User: The target is a molybdenum cofactor carrier from Gammaproteobacteria, possibly just one domain of it, and the binder is an 87-residue minibinder.

Target sequence: MTLKILSGGQTGVDRAALDAAMNCGMPHGGWCPKERRAEFNTIIPKKYFLQETDSSDYAERTKLNVHDADATLIFANKKILQKSKGTLLTIQEAEKQHKPYLLIDLSAMTDAEFIKEWISKNKISILNIAGPRESQHPGIYKIVYEFLKKMFFELLKENSHVTLRAKL

Starting binder: MSEKKEVKDGKYNPDLTEEIAENFREGTEEYIKEEGVSPSENEERAAEILAKSIYGTSFEELSEKQKRFIRALAAIAIEVYKELKKQ

In silico complex, binder last:
Amino acid sequence: MTLKILSGGQTGVDRAALDAAMNCGMPHGGWCPKERRAEFNTIIPKKYFLQETDSSDYAERTKLNVHDADATLIFANKKILQKSKGTLLTIQEAEKQHKPYLLIDLSAMTDAEFIKEWISKNKISILNIAGPRESQHPGIYKIVYEFLKKMFFELLKENSHVTLRAKL
Amino acid sequence: MSEKKEVKDGKYNPDLTEEIAENFREGTEEYIKEEGVSPSENEERAAEILAKSIYGTSFEELSEKQKRFIRALAAIAIEVYKELKKQ
Repeated sequence: MTLKILSGGQTGVDRAALDAAMNCGMPHGGWCPKERRAEFNTIIPKKYFLQETDSSDYAERTKLNVHDADATLIFANKKILQKSKGTLLTIQEAEKQHKPYLLIDLSAMTDAEFIKEWISKNKISILNIAGPRESQHPGIYKIVYEFLKKMFFELLKENSHVTLRAKL
Repeated sequence: MSEKKEVKDGKYNPDLTEEIAENFREGTEEYIKEEGVSPSENEERAAEILAKSIYGTSFEELSEKQKRFIRALAAIAIEVYKELKKQ
């Protein structure tokens, strides 16, 4: 079973998720603000296959990404949850829409097995990934990119064996 | 004045406001404390990581204005790392 990755295309976690999916040959997508806005007055590169909302407001694309996914994986810590309105909105939308979500504590990112079990248990085919932008936690892109790349590789290896047999 | 209007091709970097710099400093402190050791011990490495995260490309492919902005952020990251390393 192939996992599709969604994000809003913002710096930091959003960008790490899309890059990790692309590096692993996984499908990716998601919603981004009108005109492909990102922080620091930058434009999201066209290589990311994102759809623009009708609004420059980040909130609309967040709601749509939660809606379009089976579940949401969120990278954060207590400090980020206190100051990142976007990460808080993602949690609020998941709860409002009755969508599963899993919050990963950045200070304890040591084991992908829990996440892989969560994906399997919830039968997740489309996963939205959220977390802080680079300015809120400089260095977050690299940490999340390396973590997701490893986890995605493991998921693809395991799922290719299961997928081939389960067709039968 | 707290903000300066951008002058295209000028000497000023209006994209690095005092608020942005302070938020970036705070986030860097959290990152180093959470990870124990910053992977961006040198400015060139920090700049490459930031270029990919912020602009989606390598540092060398950036415009001169973009390079100045990224270097300024990288300098903040290195300064924070050095301060925390003393402790």

What does the site look like?

Expert: It is a patch of loops and helices, including the target's T11, G12, R15 and F40 and the stretch from E134 to I143. The binder's first helix lies along target S135 to G139, its second reaches E134, Y141 and K142, and all three helices meet F40. Every structure and outcome here is computed, and nothing rests on measured binding.

User: How does the binder fare with I20F?

Expert: The change is predicted to be very harmful. I20, in the first helix, rests against target F40, and with phenylalanine there the binder has no reliable placement. A rigid ring may be too bulky for that space.

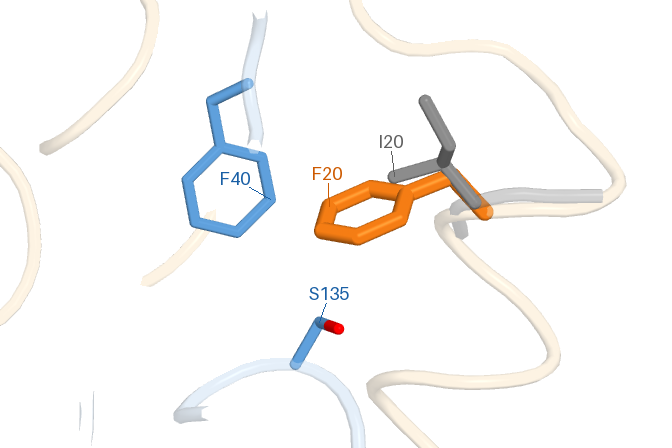
I20F beside target F40 and S135, with the old side chain gray, the new one orange and target residues blue. Each close-up shows one of several predicted models, with close polar atoms joined by dashes; the text counts only contacts that most of the models share.

User: What about N23T/E30L/P39Q/I54F?

Expert: This mutant is also predicted to be very harmful, leaving the binding mode uncertain. Originally N23 grazes target S135, loop residue P39 grazes target K142, E30 forms a salt bridge with target K79, and I54 sits against target T11 and F40. Losing the charge pair or crowding position 54 could matter, but the effects cannot be separated.

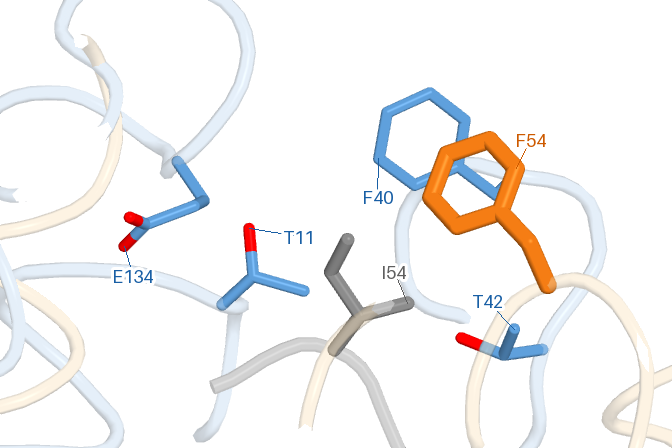
I54F laid onto the earlier design's pose, with target T11, F40, T42 and E134.

User: And L50Y, in the second helix?

Expert: It is predicted to be helpful, and becomes the running best. Tyrosine keeps leucine's contact with target E134, while binder F24 gains contacts with target F40 and E134. A broad ring with a polar tip may suit this partly charged surface and help seat F24.

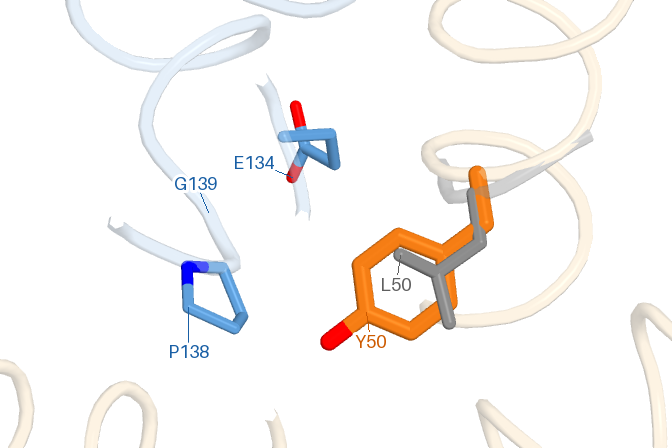
L50Y with target E134, P138 and G139.

User: What does I20M/E30T/I54M/F69V do to that design?

Expert: The prediction is that it is very harmful. No dependable complex emerges. Binder I20, I54 and F69 all touch target F40, so the mutant reshapes that hydrophobic cluster while also removing E30's salt bridge to target K79. No single change can be blamed.

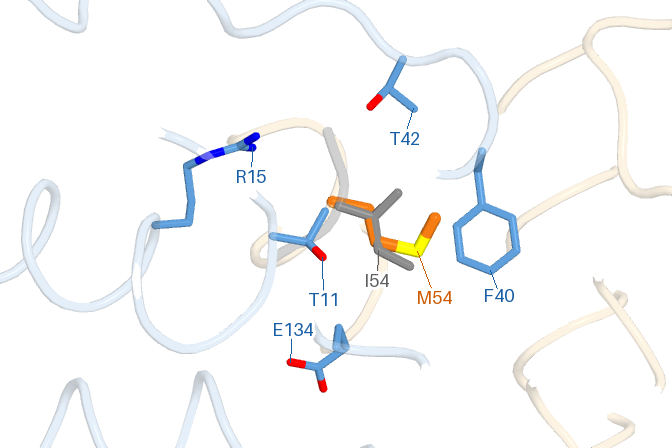
I54M with target T11, R15, F40, T42 and E134.

User: How about F24I?

Expert: Isoleucine here is predicted to be very harmful. F24, in the first helix, spans target F40, E134, S135 and P138, whereas the mutant finds no convincing position. A shorter, branched side chain probably cannot cover what the flat ring does.

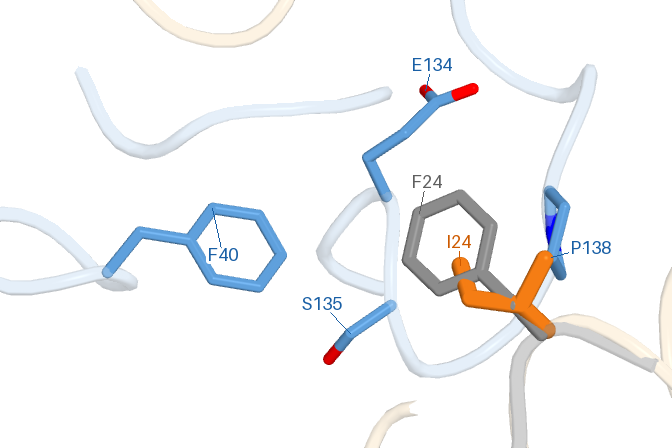
F24I with target F40, E134, S135 and P138.

User: What happens with E30L/E34K/E35A/Y50M?

Expert: Together they are predicted to be very harmful, and the docking becomes uncertain. The mutant gives up E30's pairing with target K79 and Y50's ring against target E134. It also alters E34, which brushes target N77 and S107, and E35, which brushes target L106. The first helix becomes much less acidic, though the cause remains open.

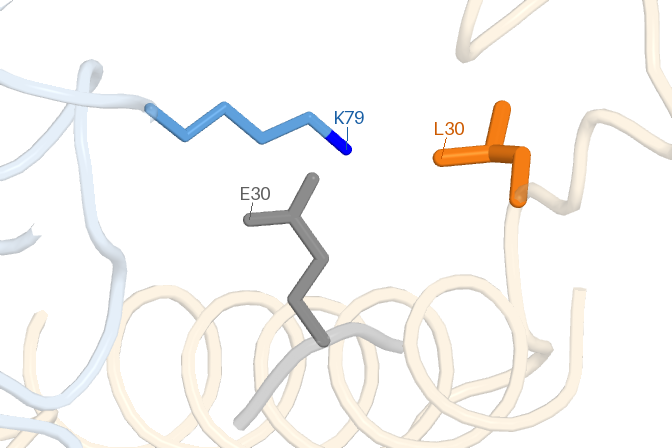
E30L laid onto the earlier design's pose, with target K79.

User: And F24V?

Expert: Like isoleucine, valine is predicted to be very harmful. The ring's contacts from target F40 across to P138 give way to no trustworthy arrangement. Both results suggest that being hydrophobic is not enough here, and that size or flatness matters.

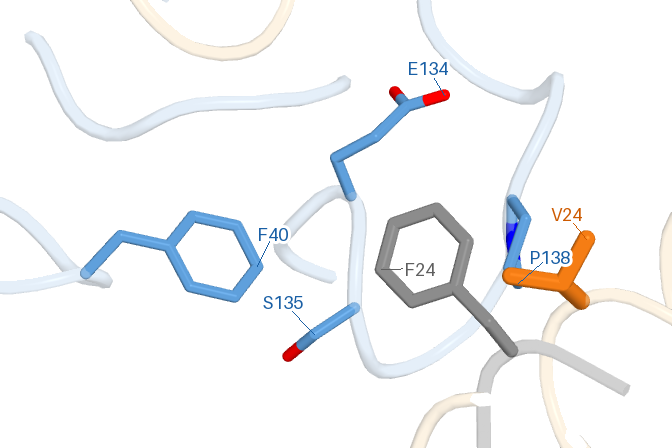
F24V with target F40, E134, S135 and P138.

User: What does I54A do?

Expert: It is predicted to do great harm. I54, in the second helix, nestles against target T11, F40 and E134, and its backbone hydrogen-bonds to target R15. Alanine could make that same backbone bond, yet the binder has no settled position, which points to the lost hydrophobic bulk.

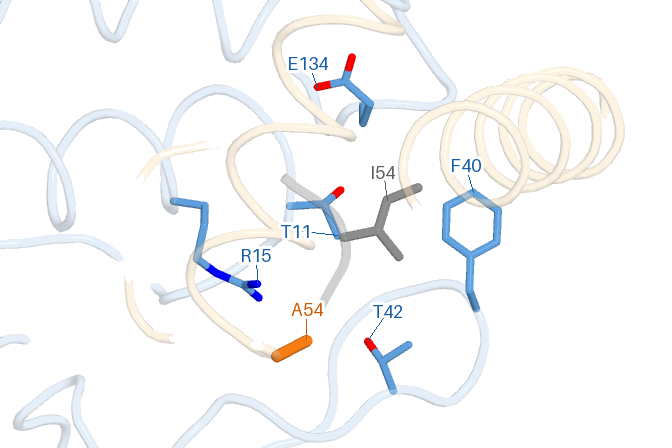
I54A laid onto the earlier design's pose, with target T11, R15, F40, T42 and E134.

User: How does K8L/N23Y/T28L/K52M come out?

Expert: Very harmful, according to the prediction, with no clear way of docking. Beforehand, loop residue K8 has no lasting target contact, N23 skims target S135 and P138, T28 skims P138, and K52 lies on target Y141. Added bulk in the first helix or lost charge could be responsible.

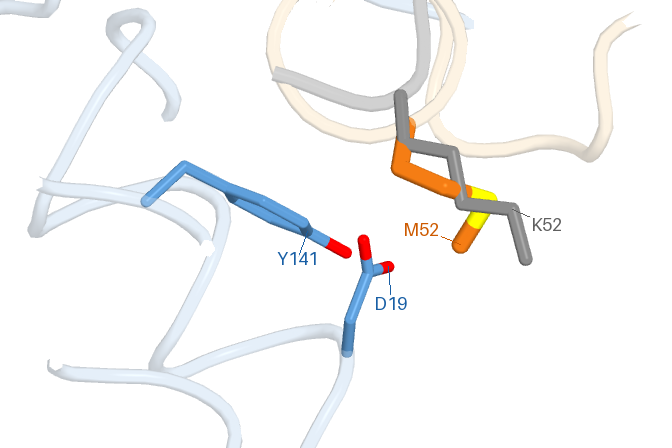
K52M with target D19 and Y141.

User: What about K52S by itself?

Expert: That change is predicted to be very harmful, and the binder's placement is again unresolved. Lysine's long hydrocarbon stem can lie along the ring of target Y141, which serine is probably too short to do. The missing positive charge may also count.

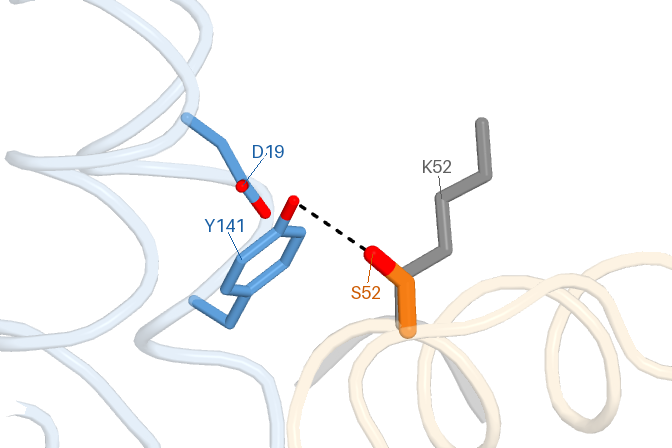
K52S with target D19 and Y141.

User: And N23E?

Expert: Glutamate is predicted to be helpful, making this the running best. Where asparagine only skims target S135 and P138, the longer, negative side chain forms a salt bridge with target R133. That pairing seems to outweigh binder F24 losing touch with target E134.

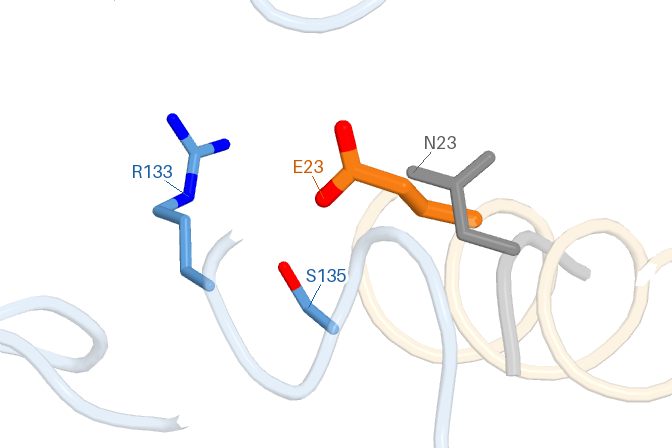
N23E with target R133 and S135.

User: What is the effect of Y31F?

Expert: A helpful one is predicted, and the change is carried forward. In the first helix, phenylalanine keeps tyrosine's contacts with target H137, G139 and I143 and adds P138, which binder T28 now also rests against. Without its hydroxyl, the ring may settle better onto this largely nonpolar patch.

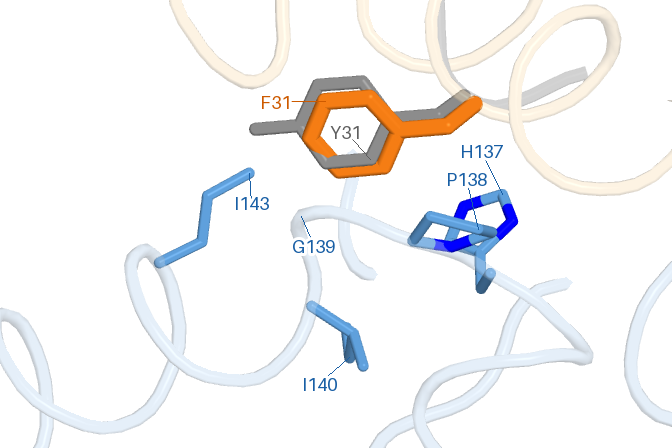
Y31F with target H137, P138, G139, I140 and I143.

User: How about R45E?

Expert: It is predicted to be harmless, with no real gain, so R45 stays. Arginine at this second-helix position has no consistent target contact in the running best, while glutamate forms a salt bridge with target K142. An exposed charge pair may earn little because water already stabilizes both partners.

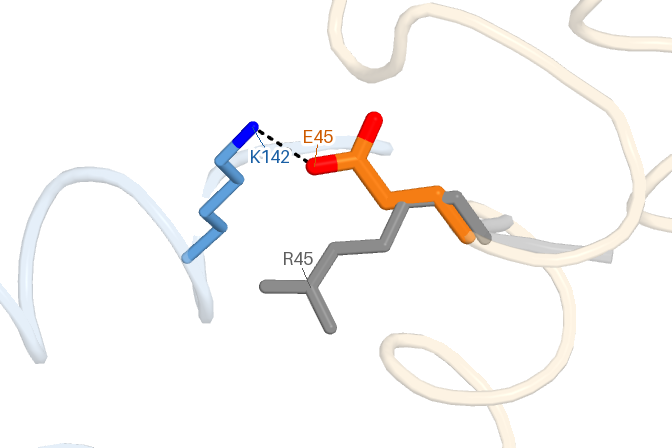
R45E with target K142.

User: And L73S, in the third helix?

Expert: Serine there is predicted to be very harmful, leaving no credible complex. L73 has no steady hold on the target in this design, so the contacts do not explain the result. Leucine may support the binder's own core.

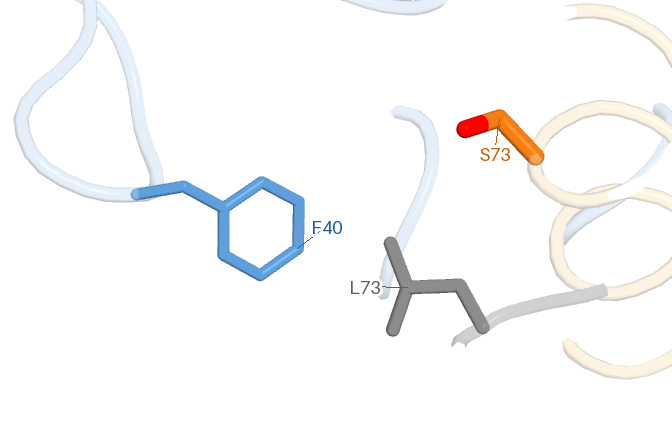
L73S laid onto the earlier design's pose, with target F40.

User: What does I20Q/T28V/I49V/F69L do?

Expert: The combination is predicted to be helpful and becomes the running best. V28 still meets target P138, V49 target K142, and L69 target F40, while Q20 only brushes F40. Binder E35 leaves target L106 and comes near the like-charged D105. Valine may suit proline's nonpolar ring better than threonine does, but the contacts show no clear source for the gain, and no change earns individual credit.

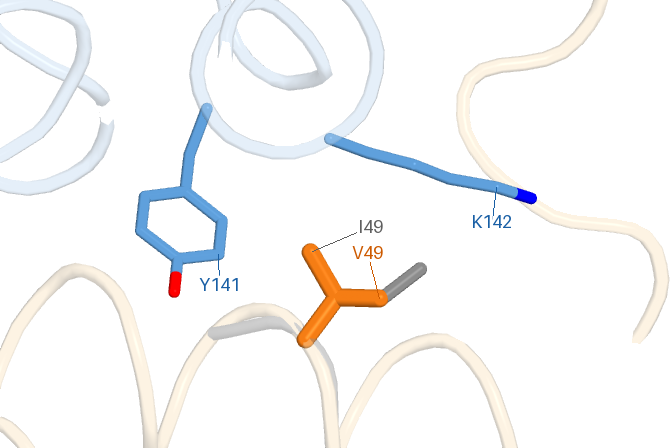
I49V with target Y141 and K142.

User: What about L73F?

Expert: This one is predicted to be harmful, though less so than serine. L73 now touches target F40, as does phenylalanine in its place. However, binder L69 loses F40 and binder I54 loses its backbone hydrogen bond to target R15, while binder E34 picks up target H137. The larger ring seems to push its neighbors out of position.

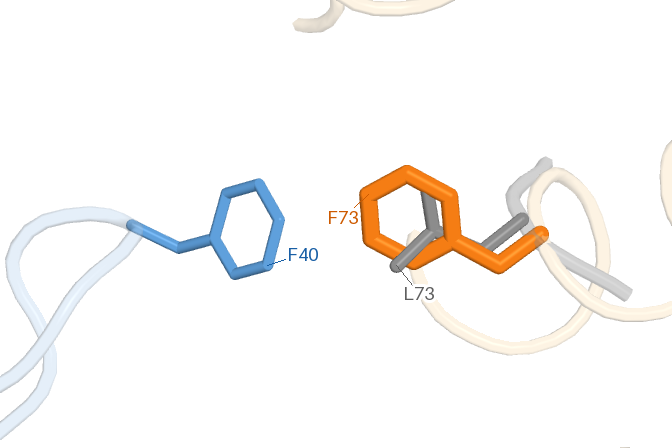
L73F with target F40.

User: And V28Y?

Expert: Tyrosine is predicted to be very harmful. It touches target P138 just as valine does, and binder E23 even gains a hydrogen bond to target S135. The contacts do not account for the drop, although a large ring may fit poorly where threonine and valine are accommodated.

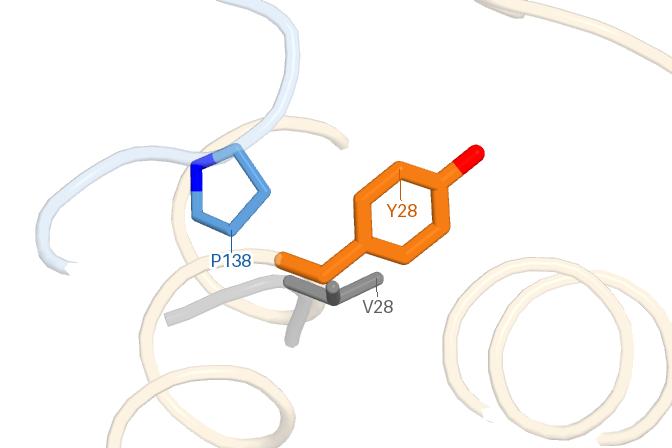
V28Y with target P138.

User: Which design is best overall?

Expert: The one carrying I20Q/N23E/T28V/Y31F/I49V/L50Y/F69L. It is predicted to be far better than the start, with a confidently modelled interface.

Final binder: MSEKKEVKDGKYNPDLTEEQAEEFREGVEEFIKEEGVSPSENEERAAEVYAKSIYGTSFEELSEKQKRLIRALAAIAIEVYKELKKQ

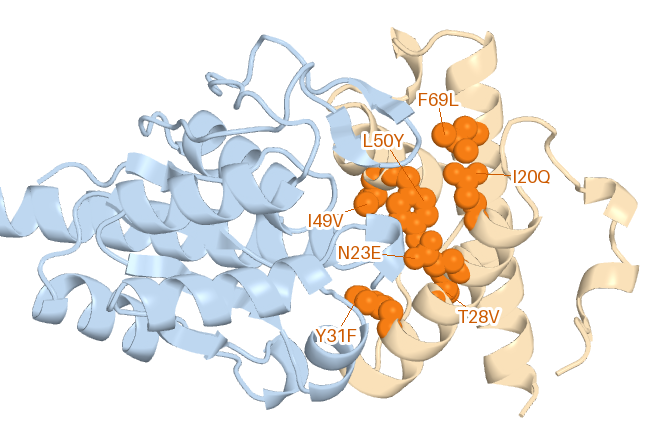
The whole final complex, with the target pale blue, the binder pale orange and side chains that differ from the start as orange spheres.

User: So what does this target want from a binder?

Expert: The predictions favor aromatic rings along the target's E134 to I143 stretch: binder F24 on S135 and P138, F31 on H137, P138, G139 and I143, and Y50 on E134 and P138. A small residue such as valine suits binder position 28. Around target F40 they favor medium aliphatic side chains, with isoleucine at binder position 54 and leucine at 73, while L69 and Q20 are supported only as part of a combination.

Among polar residues, they favor binder E23 paired with target R133, and the long K52 against target Y141. Binder E30 pairs with target K79 and K83 in the final model, and binder S53 hydrogen-bonds to target G12, R15 and E134, though neither is tested alone.

In the binder, they argue against phenylalanine at 20 or 73, tyrosine at 28, and shrinking the side chains at 24, 52, 54 or 73. An extra salt bridge to target K142 brings no predicted gain, so a new contact alone is not enough reason to keep a change.